User: What surface does this minibinder cover on its target, the bacterial mobilization protein MobC from Chromatiaceae?

Target: MASPRICLRIPERLCRLIDARRGGTTLSAWLRDAASHRVTSEVGLGHELIASLAEHNRQLRGLGINLNQLAHAANEGRPVAVNQKMLADIRASLRETRTLLAEIKERLPE

Starting binder: DDDDDDKEIEETLEEIIEVAELMAEVLKEIKEENGGSPPIIRILENMLFFFLSLFFLIIDSKYS

In silico complex, binder last:
Amino acid sequence: MASPRICLRIPERLCRLIDARRGGTTLSAWLRDAASHRVTSEVGLGHELIASLAEHNRQLRGLGINLNQLAHAANEGRPVAVNQKMLADIRASLRETRTLLAEIKERLPE
Amino acid sequence: DDDDDDKEIEETLEEIIEVAELMAEVLKEIKEENGGSPPIIRILENMLFFFLSLFFLIIDSKYS
């Protein structure tokens, strides 16, 4: 199968910067090399897995906000109980984290 | 019922540590494979810090 052909617009300022740096290579070759470098610099995990990790990290920060009241009570020396909803949310987060880590390990060289 | 809650808290603490250890292992492997600092390392380090902080928060809430 022939490789896909892609057309895109590049802002003029960015194009000038690339032209200044590409030397004797063509614009297309320079862009292909930059794209390849970006992909391999993320250890070959792919954009979708990285996006899933970033989204999960955002969800963890939301969970941390819900725990802020617990931290305040503990700092004031009041007894607090970790309730069942909190534990369920934590355990769901742990399960998702394990799933993502397994996908990362599957894609890493051993 | 209170005994069941205590067991679940302890199991959750164990799971947090197990996940943190797995994350540290994955981080080490990624750093060995890549000489740079790609965004995934920062994301995973933030997640690791979150889970370690969570572990100690639960400890403090139960035993302080």

Expert: A largely hydrophobic face along two target helices, edged with polar and basic residues. Binder helix 1 follows target Leu87 to Leu108, its glutamates pairing with Arg91, Arg98 and Lys105. Binder helix 2 runs along target Leu53 to Ala71. All structures and binding effects here are computed, not measured.

User: What does E29K+F50N+L57P+S61F do to the binder?

Expert: It ranks far lower than the start. Binder Lys29 loses the salt bridge to target Lys105, and Asn50 trades hydrophobic contacts for hydrogen bonds to target Asn57 and Arg61. Binder Pro57 gives up target Leu67 and Leu70 and probably distorts helix 2.

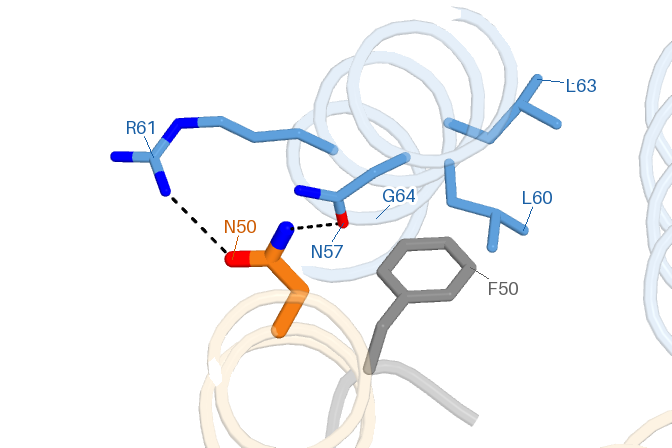
F50N beside target Asn57, Leu60 and Arg61, with the old side chain gray, the new one orange and target residues blue. Each close-up shows one of several predicted models, with close polar atoms joined by dashes; a bond that most other predictions lack is treated as absent in the text.

User: How about N34H+P38S+L57A+S61L?

Expert: These swaps are predicted to be tolerated, without gain, so the start stays. Binder Ala57 loses its contacts, while Leu61 meets target Leu70 and Val82. Either leucine at binder position 57 is dispensable or the other swaps compensate.

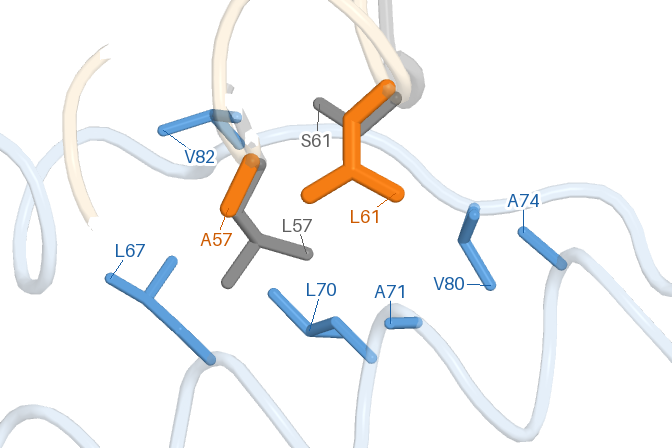
S61L and L57A near target Leu67, Leu70 and Val82.

User: And D5Q+E8P+E15S+F51E?

Expert: This candidate is far less likely to bind, by the model, and its pose shifts. Helix 1 loses polar links to target Gln84 and Arg91. Binder Phe51 lay against target Leu60, Leu94 and Thr97; glutamate puts a charge among leucines, which is probably costly.

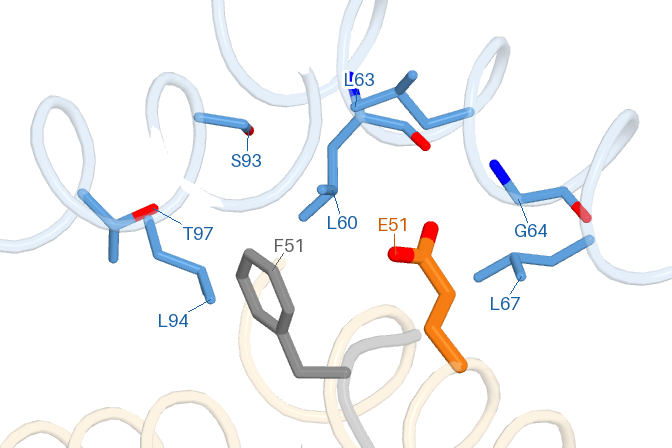
F51E with target Leu60, Leu67, Leu94 and Thr97.

User: What happens with I9T+L22A+F50Y+F51Y?

Expert: The ranking holds about level, and the start is kept. Binder Tyr51 preserves the ring's contacts and adds hydrogen bonds to target Ser93 and Thr97, while Tyr50 still meets target Leu60. The smaller Thr9 and Ala22 only graze the target, possibly offsetting any gain.

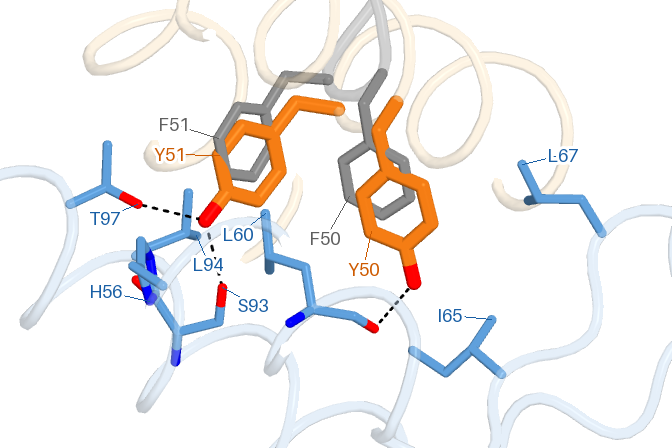
F51Y and F50Y among target Leu60, Ser93 and Thr97.

User: What about L22E+L44F+F51N+L54F?

Expert: They are expected to reduce affinity. Binder Phe44 and Phe54 touch more of the target and Glu22 pairs with target Arg98, but Asn51 scarcely reaches target Leu94. Losing the ring at binder position 51 may outweigh those additions.

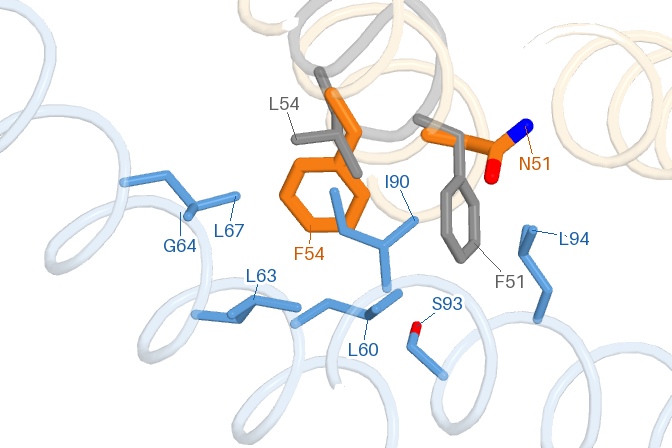
L54F and F51N near target Leu60, Leu63 and Leu94.

User: How does T12I+E29M+M47I+S61F fare?

Expert: It ranks higher and becomes the working design. Binder Met29 exchanges a salt bridge for contact with target Leu108, and Phe61 lies against target Ala74 and Val80. Binder Ile12 and Ile47 touch fewer residues than their predecessors. Added hydrophobic surface at the interface's ends may help, though no swap is isolated.

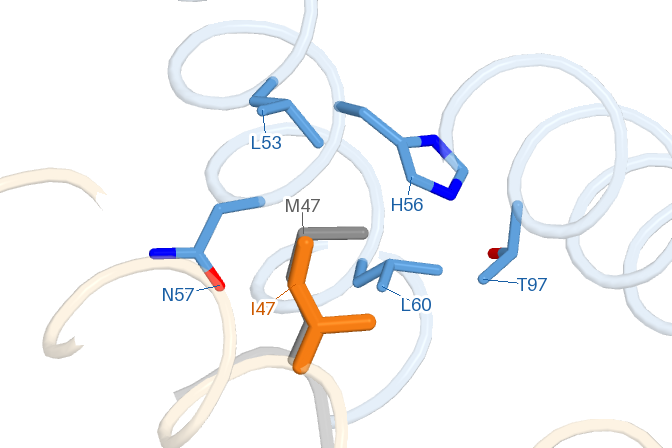
M47I facing target Leu53, Asn57 and Leu60.

User: From there, E15N+E18M+I47V+F61Y?

Expert: The set is predicted to be very damaging. Binder Glu15 and Glu18 both paired with target Arg98, and their neutral replacements cannot. Binder Val47 keeps its partners and Tyr61 hydrogen-bonds to the backbone of target Val80, so the lost charges are the likelier cause.

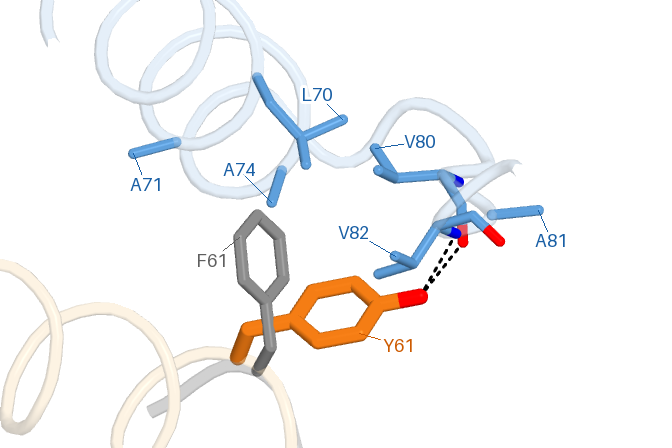
F61Y beside target Ala74, Val80 and Val82.

User: And E11M+I16R+L22M+I43R?

Expert: It ranks far below the working design. Binder Met11 cannot form the salt bridge to target Arg91. Arg16 largely leaves target Leu94, and Arg43 leaves target Leu53 and Ala54. These nonpolar patches probably suit arginine poorly.

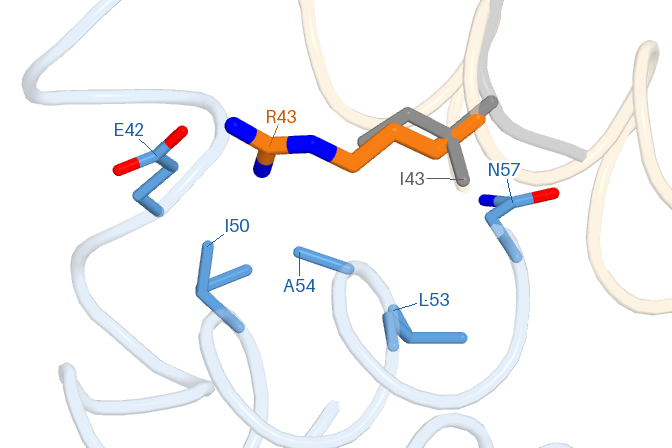
I43R near target Leu53, Ala54 and Asn57.

User: What of I12N+M29F+I30G+I47V?

Expert: Binding becomes far less likely, by the model. No reliable pose emerges, so new contacts cannot explain it. Binder Ile30 had rested against target Leu108; glycine removes that side chain and may destabilize helix 1.

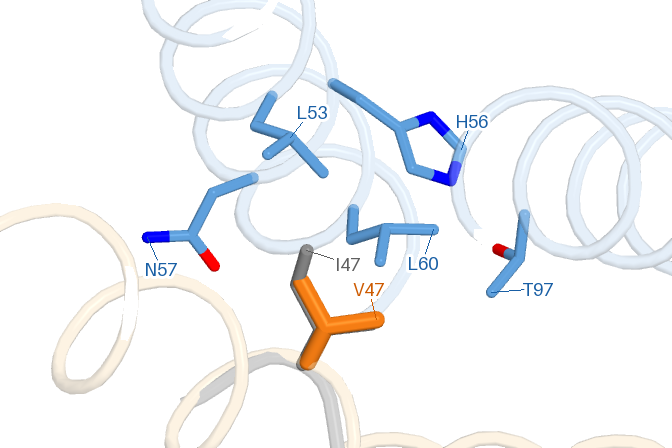
I47V laid onto the working design's pose, near target Asn57 and Leu60.

User: How does N46Q+F50N+L54I+D60F compare?

Expert: It is predicted to be advantageous and becomes the working design. Binder Gln46 and Asn50 both hydrogen-bond to target Asn57. Ile54 adds target Leu60 and Leu67, and Phe60 reaches target Ala71 and Asn75, where aspartate made no lasting contact. F50N also appeared in a much poorer candidate, so its companions evidently matter.

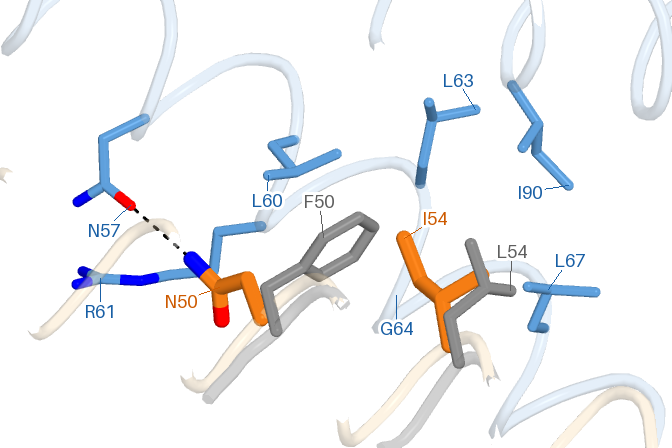
F50N and L54I along target Asn57, Leu60, Arg61 and Leu67.

User: What about E8D+E15Q+L44F+L57M?

Expert: This ranks lower. Binder Asp8 and Met57 keep their predecessors' partners, but Gln15 loses the salt bridge to target Arg98. Binder Phe44 again broadens its contacts without an overall gain, and Ile40 loses target Ile104, perhaps through crowding.

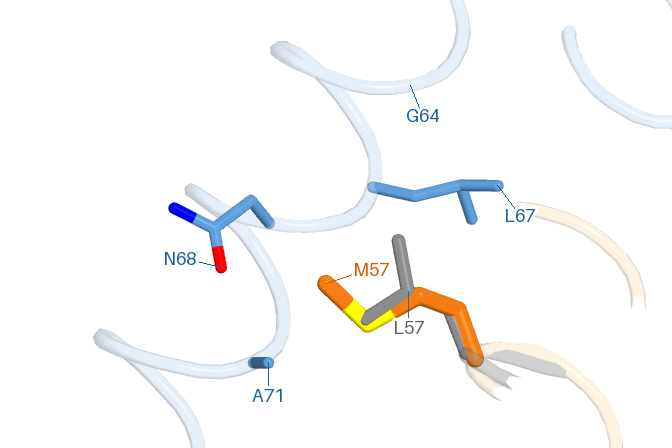
L57M against target Leu67 and Asn68.

User: And I12V+I16G+I40N+I54V?

Expert: A large drop in affinity is expected. Each swap removes hydrophobic bulk: binder Val12 loses target Leu87, Gly16 hardly meets target Leu94, Asn40 leaves target Leu53 and Ile104, and Val54 loses target Leu60. Both helices probably fit less snugly.

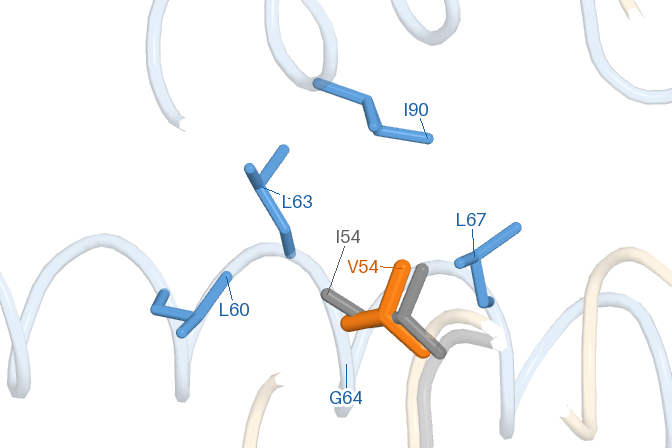
I54V with target Leu60, Leu67 and Ile90.

User: How about E11L+I12Q+E25D+Q46L?

Expert: The model finds it less likely to bind. Binder Gln12 gains a hydrogen bond to the backbone of target Leu87, but Leu11 loses the salt bridge to target Arg91 and Leu46 the hydrogen bond to target Asn57. These edge sites seem to prefer polar partners.

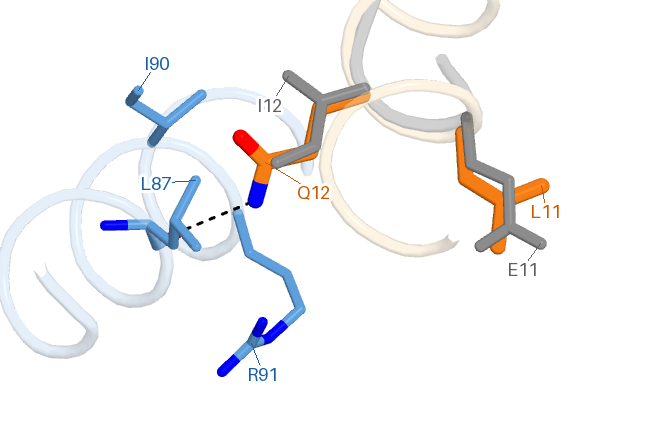
I12Q and E11L near target Leu87, Ile90 and Arg91.

User: What does D5T+I43L+S53F+L57N do?

Expert: It is expected to enhance affinity and becomes the working design. Binder Phe53 covers target Gly64 and Asn68, where serine had no stable contact; glycine's lack of a side chain plausibly leaves room for the ring. Binder Asn57 adds a hydrogen bond to target Asn68, and Leu43 adds target Ile50. Their separate contributions are unknown.

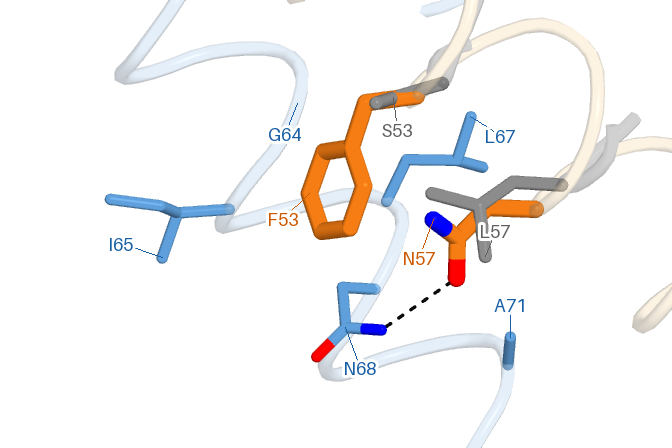
L57N and S53F beside target Gly64, Leu67 and Asn68.

User: And E8A+L22F+M23V+L44V?

Expert: The ranking barely moves, so the working design stands. Binder Phe22 and Val23 still meet target Leu101. Ala8 loses the salt bridge to target Arg91 and Val44 only brushes target Ile104, suggesting some slack at both positions.

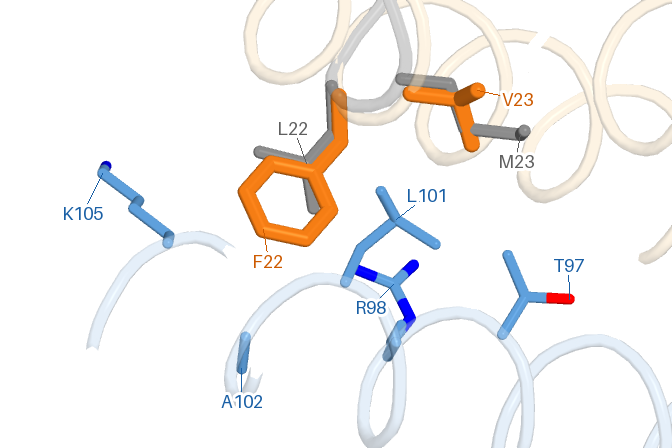
L22F and M23V around target Thr97 and Leu101.

User: What about I40A+N50D+I58L+S64Q?

Expert: They are predicted to be tolerated, but are not carried forward. Binder Asp50 replaces the hydrogen bond to target Asn57 with a salt bridge to Arg61. Binder Leu58 adds target Ile90, while Ala40 withdraws from target Ile50 and Leu53. Gains and losses may cancel.

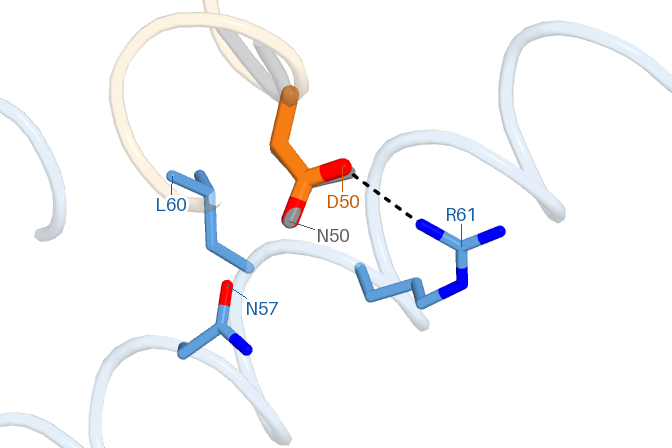
N50D with target Asn57, Leu60 and Arg61.

User: How does E18R+M23L+I40N+I54L fare?

Expert: It ranks much lower. Binder Arg18 loses the salt bridge to target Arg98 and may repel it. Binder Leu54 leaves target Leu60, Leu63 and Gly64, and Asn40 loses target Leu53. Since alanine was tolerated at binder position 40, any penalty there may reflect polarity more than size.

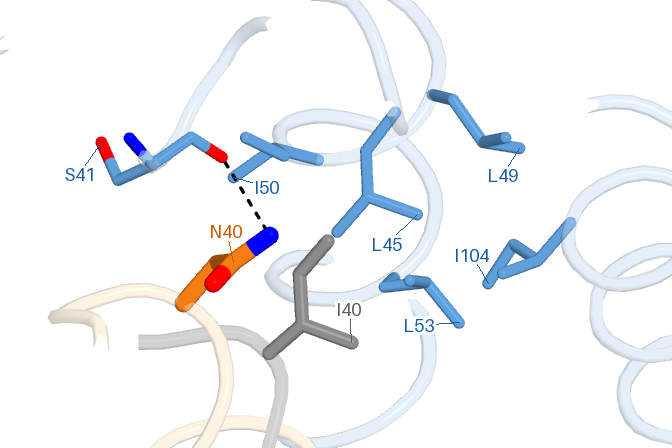
I40N near target Leu45, Ile50 and Leu53.

User: Which design is best overall, and what does this target want?

Expert: The best combines T12I+E29M+M47I+S61F, N46Q+F50N+L54I+D60F and D5T+I43L+S53F+L57N. It ranks far higher than the start, with a confidently predicted interface.

Final binder: DDDDTDKEIEEILEEIIEVAELMAEVLKMIKEENGGSPPIIRLLEQILFNFLFIFFNIIFFKYS

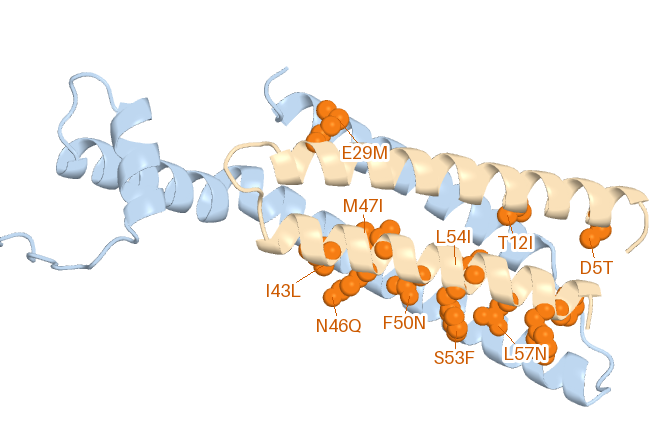
The final complex, with the target pale blue, the binder pale orange and side chains that differ from the start as orange spheres.

Because the swaps came in groups, preferences at single positions are inferences. On binder helix 1, the predictions favor hydrophobic side chains at 12, 16, 19, 23, 26, 29 and 30, following the target from Leu87 to Leu108. Glutamates at binder positions 15 and 18 complement target Arg98, and an acid near Arg91 seems useful.

On binder helix 2, they favor leucine at 43, isoleucine at 47 and 54, and an aromatic ring at 51 between target Leu60 and Leu94. Phenylalanines at binder positions 53, 60 and 61 extend coverage from target Gly64 to Val82. Polar side chains at binder positions 46, 50 and 57 suit target Asn57, Arg61 and Asn68.

The predictions argue against removing the acids facing target Arg98, placing charged or small polar residues at binder positions 16, 43 or 51, and putting proline or glycine into the contacting helices.